# A minibinder against a ClbS/DfsB family four-helix bundle protein

Our starting design was a helical minibinder of 74 residues, docked against a ClbS/DfsB family four-helix bundle protein from an Anaerolineae bacterium.

The starting binder: MTRTEELQEMFDEILEAEAAGPLPAVIDDSAAALSRFSSDELMEALEEYNEERPLSAEQMRAVLKVIYRIFRRP

The target: MSDTDASLNKDALIKSITDAWNELHHFIGSLSTEQLTVPTDATGWTVKDHIIHLATWEKGTVAMMAGESKREVMDIPLEVWEQDDDPINAVIQQRYHDMPLDEVMRTFEEVHSSLLAKLNSMTDADLQQPYKHYFPDSTDEHAMLEWVKFDIVQHFKDHIPWMAAITEEA

Backbone model:
């Protein structure tokens, strides 16, 4: 059962985001520095790589909410952006793999604060506008609220089991 | 047919295509077909599908890759 009523609005979205953020940080807080930085999955990603990956895409979501390009804010070359998601994520991982853990965590907190600030500046009506309202060349009609919920809440949730699997390989 | 049943048939099609060899065009076509559904509808249907017929990690990735395609790029 959802922790919101049948209608989704700004307040419900912020609560869902906060719950997902808290769950993610509860998981991260359960890990040692070595668990965060040393074990890798089959593609060579550490838990730290997953964290900066989430932060980078969240930065893109903040840009999207402002009607700005995710790609440009995330600094992804156009020719990579036009490919499958795996090359995009590989660029992010390679770029930030050596970033120290404390800087990764600080970056994630700063980006998340920016997301919340942007959401607080928007009305329910703003969030109910379809994507094509913000990006007129698009035909996508999902509400901005749905984009944000998927990009943040679902994205954080999906990565927890993926990160947990990494710690089982130590 | 219900929206959930319709979505689950589309998940069947994605998994069949994945077994035959995933191609970028299959991902784009599937994302276009799913784009009329809300993210809640997609994820709720996927959860129900997975409860009845548990997906392997690879199968779950295949479906999620299509859903992420809808919401990641304009």
């Amino acid at each position: 059962m959802s922790d919101t009523d049948a209608s989704l609005n700004k307040d419900a979205l912020i609560k869902s985001i906060t719950d997902a953020w808290n769950e993610l940080h509860h998981f991260i807080g359960s890990l040692s520095t070595e668990q965060l930085t040393v074990p890798t999955d089959a593609t060579g990603w550490t838990v730290k790589d997953h964290i900066i990956h989430l932060a980078t895409w969240e930065k893109g979501t903040v840009a999207m909410m402002a009607g700005e390009s995710k790609r440009e804010v995330m600094d992804i070359p156009l020719e990579v952006w036009e490919q499958d998601d795996d090359p995009i994520n590989a660029v992010i991982q390679q770029r930030y793999h050596d970033m120290p853990l404390d800087e990764v965590m600080r970056t994630f907190e700063e980006v998340h604060s920016s997301l919340l600030a942007k959401l607080n500046s928007m009305t329910d009506a703003d969030l109910q506008q379809p994507y094509k309202h913000y990006f007129p060349d698009s035909t996508d009609e999902h509400a901005m609220l749905e984009w944000v919920k998927f990009d943040i809440v679902q994205h954080f949730k999906d990565h927890i089991p993926w990160m947990a699997a990494i710690t089982e390989e130590a | 047919m219900t929206r959930t049943e319709e979505l689950q048939e589309m998940f069947d099609e994605i998994l069949e295509a994945e077994a035959a060899g995933p191609l970028p065009a299959v991902i784009d076509d599937s994302a276009a077909a799913l784009s009329r559904f809300s993210s809640d509808e997609l994820m709720e249907a996927l959860e129900e599908y997975n409860e009845e017929r548990p997906l392997s990690a690879e199968q779950m990735r295949a479906v999620l890759k299509v859903i992420y395609r809808i919401f990641r790029r304009p």

The binder's third and fourth helices lay against the target's Phe150, with Leu64 reaching to the target's Trp162. The binder's tail, Arg72 to Pro74, ran past the target's Lys70, Trp81 and Asp85.

Nothing here was measured: every structure and every verdict on binding is a computed prediction. Each variant was made from, and compared with, the best design so far, which we will call the parent.

## The third and fourth helices

We begin with valine in place of Ser39 and threonine in place of Met43. The modelled interface improved. Val39 kept serine's backbone hydrogen bond to the target's Glu146 and its contact with Phe150, and also packed against Glu146. Thr43 touched the target's Phe150 and Gln154, as methionine had. Compact, branched side chains may suit this surface, though we cannot divide the credit. Both were carried forward.

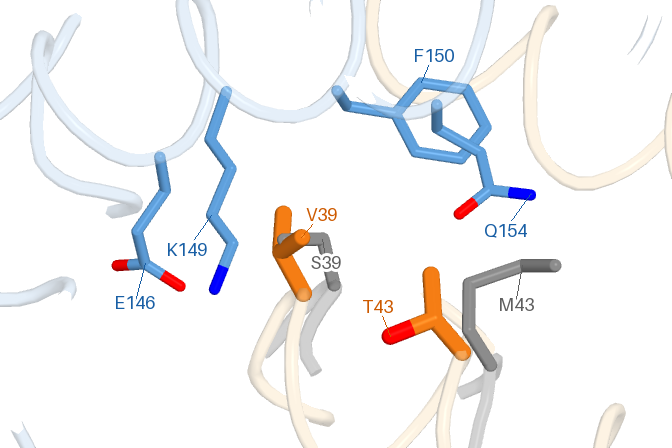
Valine in place of Ser39 and threonine in place of Met43, with old side chains gray, new ones orange, and the target's Glu146, Lys149, Phe150 and Gln154 blue. Only one of the repeated predictions is pictured each time, with dashes for its possible hydrogen bonds; a bond that most other predictions lack is treated as absent in the text.

Next came phenylalanine in place of Arg61 and arginine in place of Lys65. Predicted binding held level, so the parent stayed. The new ring lay on the target's Trp162, as arginine had, while position 65 exchanged a salt bridge to the target's Asp86 for a glancing contact with Asp84. That bridge was perhaps dispensable, or its loss offset.

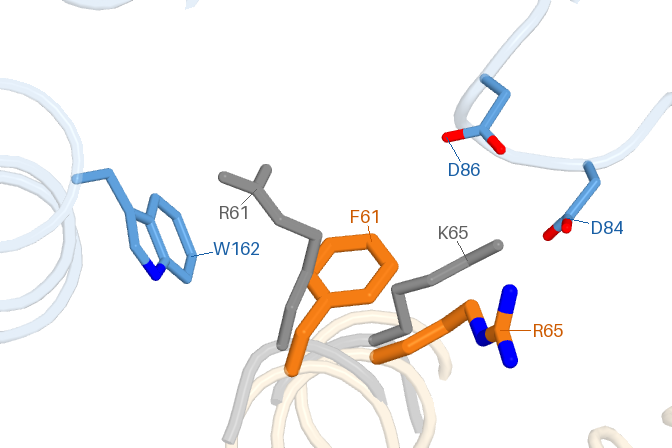
Phenylalanine in place of Arg61 and arginine in place of Lys65, near the target's Asp84, Asp86 and Trp162.

## The tail

With asparagine in place of Arg73, the binder was predicted to bind better. In the parent, arginine had rested on the target's Glu82 and hydrogen-bonded to its backbone. Asparagine instead packed against the target's Lys70, Tyr131 and Trp147, with a hydrogen bond to Tyr131 and a backbone one to Trp81. The binder's Arg72 stopped packing on Asp85, but the shorter neighbour apparently let the tail settle among the aromatic rings. This became the parent.

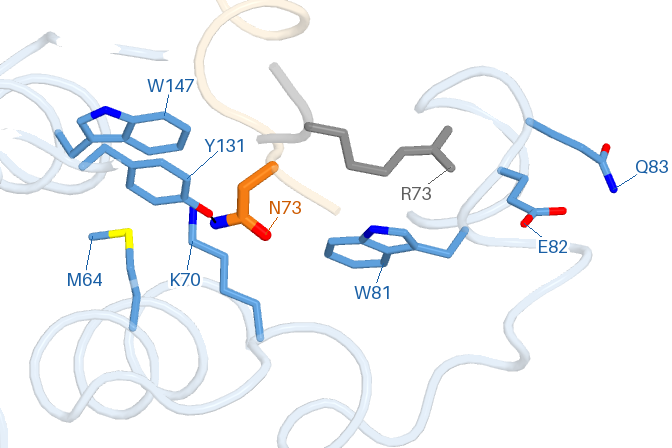
Asparagine in place of Arg73, among the target's Lys70, Trp81, Glu82, Tyr131 and Trp147.

## Along the fourth helix

Isoleucine in place of Leu64 made the modelled interface deteriorate sharply. Leucine had touched the target's Asp158 and Trp162; isoleucine reached only Asp158, and the binder's Asn73 lost its backbone bond to Trp81. Isoleucine branches closer to the backbone, and in this parent that shape may have cost a valuable contact with the tryptophan. Leucine stayed.

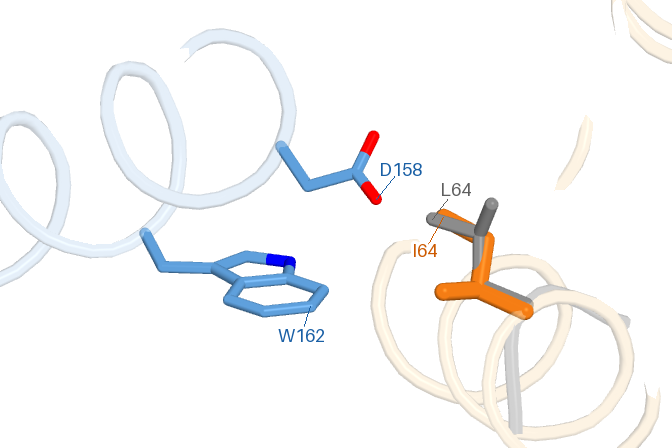
Isoleucine in place of Leu64, beside the target's Asp158 and Trp162.

A variant with arginine in place of both Ser35 and Leu64 was predicted to bind worse. Arg35 kept the backbone bond to the target's His142 and added a salt bridge to Asp140, while Arg64 paired with the target's Asp158 and still touched Trp162. However, the binder's Thr43 came off Phe150, and Asn73 traded its earlier hydrogen bonds for a backbone bond to Tyr131. Exposed salt bridges often gain little over contact with water, and these may not have repaid the disturbance. Neither mutation was kept.

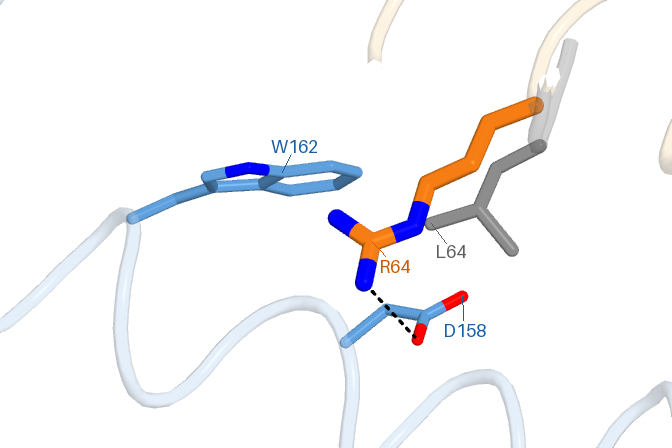
Arginine in place of Leu64, beside the target's Asp158 and Trp162.

We then had leucine in place of Ala57 and serine in place of Tyr68, and the modelled interface improved. Alanine had made no lasting contact, whereas leucine reached the target's Trp162, a natural partner for a nonpolar side chain. Serine gave up tyrosine's packing on the target's His155 and hydrogen bond to Asp158, but stayed against Phe150 and bonded to Asp85. Both entered the parent.

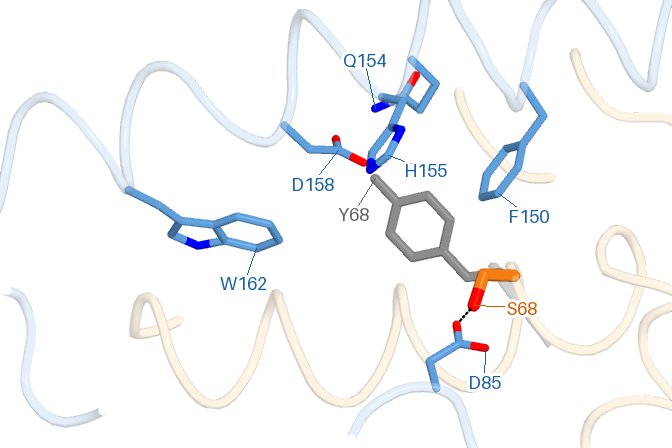
Serine in place of Tyr68, with the target's Asp85, Phe150, His155 and Asp158.

Lysine in place of Pro24, with tyrosine back in place of Ser68, left predicted binding about the same. Neither residue at position 24 engaged the target consistently, and tyrosine recovered its old contacts at the expense of the Asp85 bond. This hints that Leu57 drove the previous gain, although it was never tested alone. The parent stood.

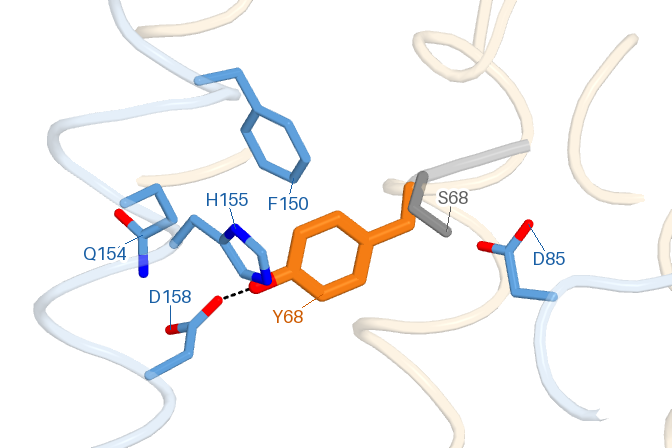
Tyrosine in place of Ser68, with the target's Asp85, Phe150, His155 and Asp158.

Leucine in place of Ile67 made no real difference to the modelled interface. Both packed on the target's Phe150, which seemed to accept either shape. Ile67 remained.

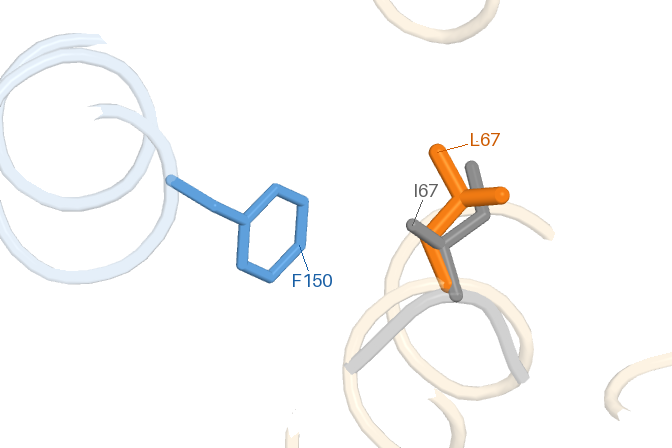
Leucine in place of Ile67, beside the target's Phe150.

## The flanks of the helices

For aspartate in place of Glu47 and lysine in place of Arg61, predicted binding was essentially unchanged. The shorter acid preserved a salt bridge to the target's Lys157. Lysine stayed on the target's Trp162 but lacked the bridge to Asp86 that arginine made in this parent, and Asn73 lost its bond to Tyr131. Neither loss seemed costly, and the parent was retained.

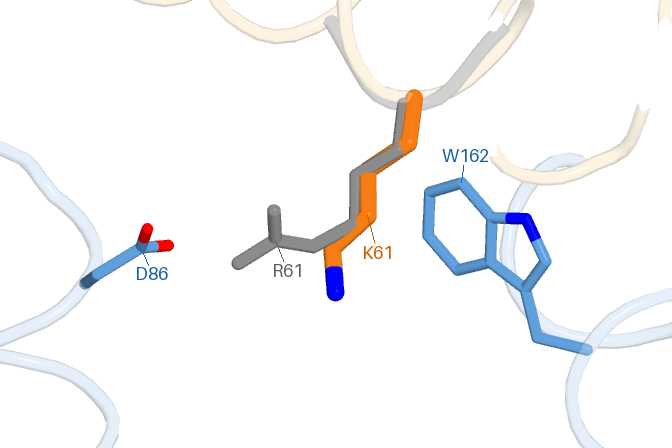
Lysine in place of Arg61, near the target's Asp86 and Trp162.

Tyrosine in place of both Val39 and Arg69 gave a variant predicted to bind far worse. Tyr39 kept valine's contacts and extended to the target's Lys149 and Gln154, hydrogen-bonding to the latter. Where arginine had only brushed the target's Glu82 and Gln83, Tyr69 packed on Asp84 and bonded to the backbone of Asp85. Meanwhile the binder's Thr43 lost Gln154, and Asn73 its Tyr131 bond. Crowding is plausible, but the contacts do not explain so large a drop. Both mutations were discarded.

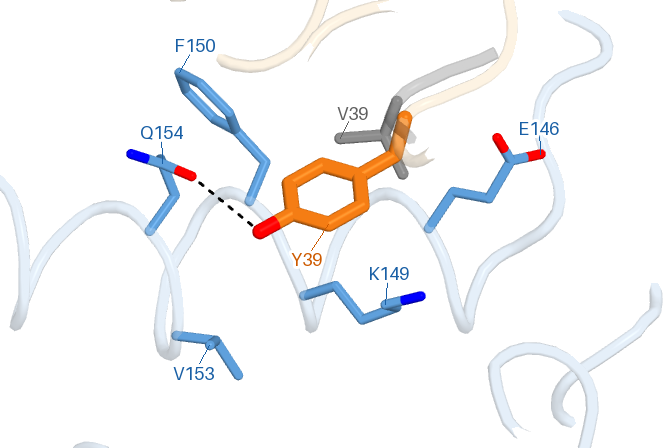
Tyrosine in place of Val39, near the target's Glu146, Lys149, Phe150 and Gln154.

## The tail and the loop before the third helix

The modelled interface improved with glycine in place of Asn73. The hydrogen bond to the target's Tyr131 gave way to a backbone bond to Trp81. The binder's Pro74 also gained backbone bonds to the target's Ser69 and Lys70, and packed on Phe135. Glycine permits backbone angles that other residues resist, which probably helped the tail lie close. It was carried forward.

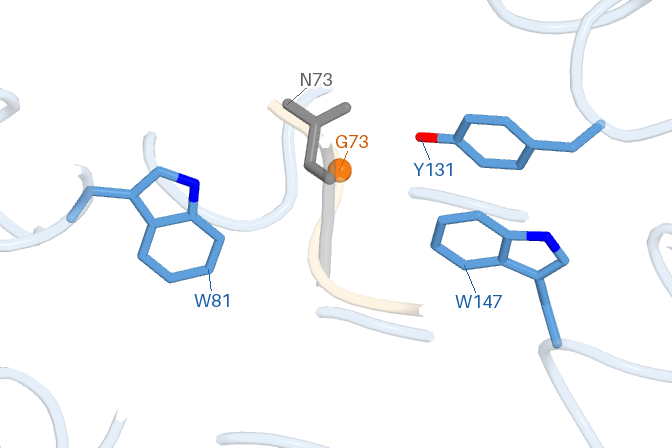
Glycine in place of Asn73, near the target's Trp81, Tyr131 and Trp147.

With leucine in place of Phe37 and tyrosine in place of Arg72, the binder was predicted to bind much worse, and could no longer be placed reliably on the target. In the parent, Phe37 had made a backbone bond to the target's His142. Arg72 had packed on the target's Trp81 and Ile88, bonded to the backbones of Trp81 and Gln83, and formed a salt bridge with Asp85. Tyrosine cannot supply that charge, a likely cause, but the mutation at 37 may share the blame. We kept the parent.

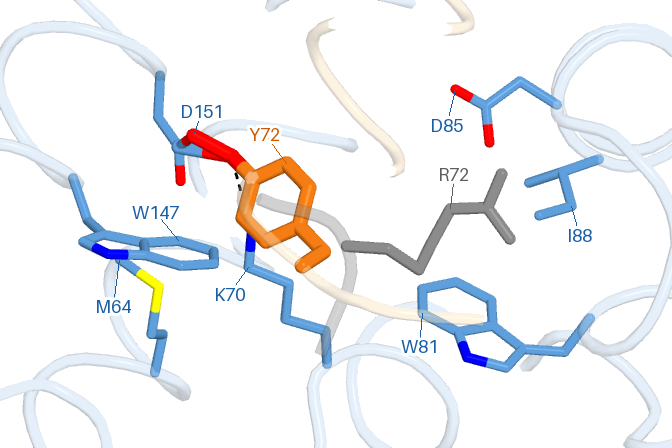
Tyrosine in place of Arg72, with the target's Lys70, Trp81, Asp85 and Ile88.

## Around the target's Trp162

Isoleucine in place of Leu64 came up again, and this time predicted binding stayed about level. Like leucine, it touched the target's Asp158 and Trp162, although the binder's Thr43 lost Phe150 and Ser68 its Asp85 bond. The parent now carried Leu57, Ser68 and Gly73, which may have steadied the interface enough to tolerate a previously damaging mutation. Leu64 was retained.

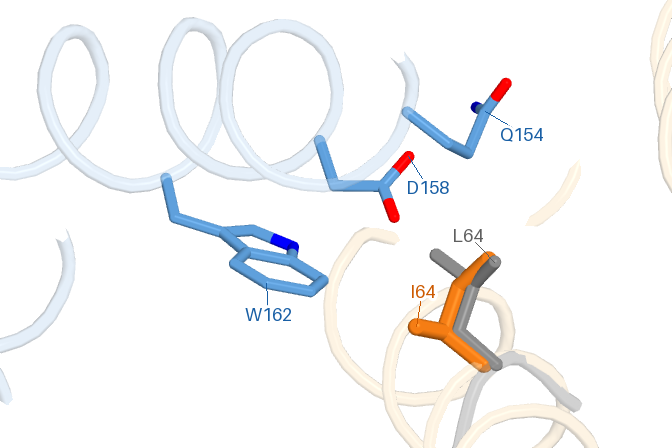
Isoleucine in place of Leu64, near the target's Gln154, Asp158 and Trp162.

Tyrosine in place of Arg61 neither improved nor harmed the modelled interface appreciably. It lay on the target's Trp162 and replaced the salt bridge to Asp86 with a hydrogen bond and packing. Every residue tried here touched that tryptophan, perhaps explaining the tolerance. Arginine stayed.

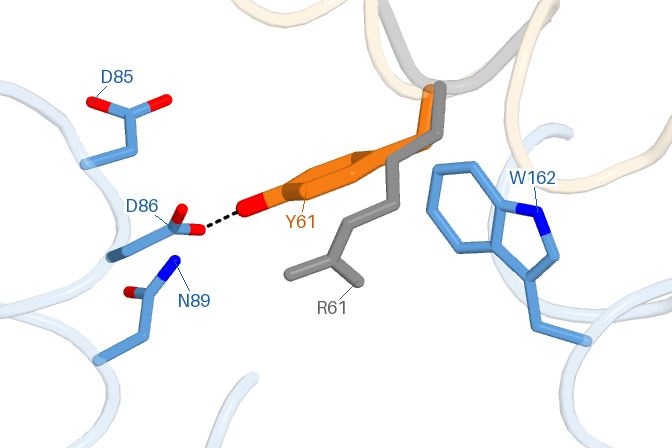
Tyrosine in place of Arg61, near the target's Asp86 and Trp162.

## The third helix and the tail

With tyrosine in place of Asp40 and valine in place of Gly73, the modelled interface deteriorated badly. Aspartate, though close to the target's like-charged Asp5, had bonded to Ser7 and paired with Lys149; tyrosine merely rested on Thr4. Valine lost glycine's bond to the target's Trp81 and only grazed Ser138. The binder's Phe71 also lost its Lys70 bond and His142 contact, and Arg72 left Ile88. A stiffer residue may have dislodged the tail, but either mutation could have contributed, and neither was kept.

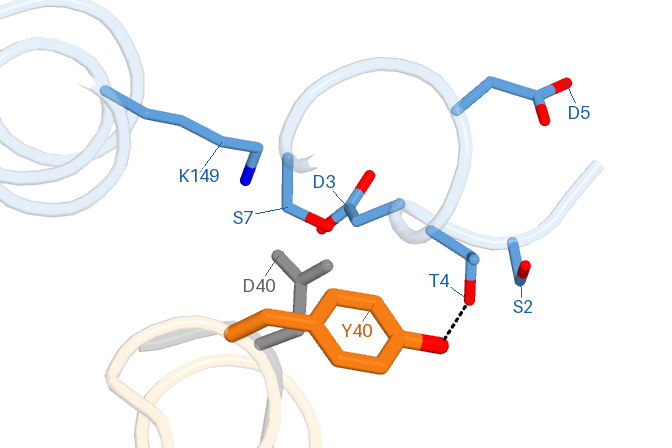
Tyrosine in place of Asp40, near the target's Thr4, Asp5, Ser7 and Lys149.

## What this target wants

The best design overall differed from the start by Val39, Thr43, Leu57, Ser68 and Gly73. It was predicted to bind far better, with a confidently modelled interface.

The final binder: MTRTEELQEMFDEILEAEAAGPLPAVIDDSAAALSRFSVDELTEALEEYNEERPLSLEQMRAVLKVISRIFRGP

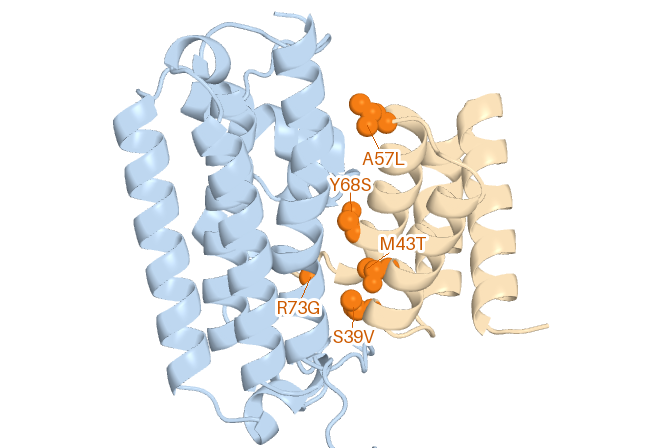
The final complex, with the target pale blue, the binder pale orange and the side chains that differ from the start as orange spheres.

The predictions favored covering two aromatic residues of the target. Phe150 was met by compact side chains at binder positions 39 and 43, isoleucine or leucine at 67, and the ring of Phe71. Trp162 was met by leucines at 57 and 64, the latter a safer choice than isoleucine. Position 61 accepted long basic or aromatic residues, and 68 serine or tyrosine.

They also favored a close-lying tail, with Arg72 facing the target's Asp85 and a flexible glycine at 73 letting Pro74 make backbone bonds. Asp40, opposite the target's Lys149, and Phe37 looked worth preserving.

The combinations to avoid, on these predictions, were tyrosines at 39 and 69, arginines at 35 and 64, leucine at 37 with tyrosine at 72, and tyrosine at 40 with valine at 73. Added bulk or salt bridges were not favored when they came with lost contacts in the third helix and the tail.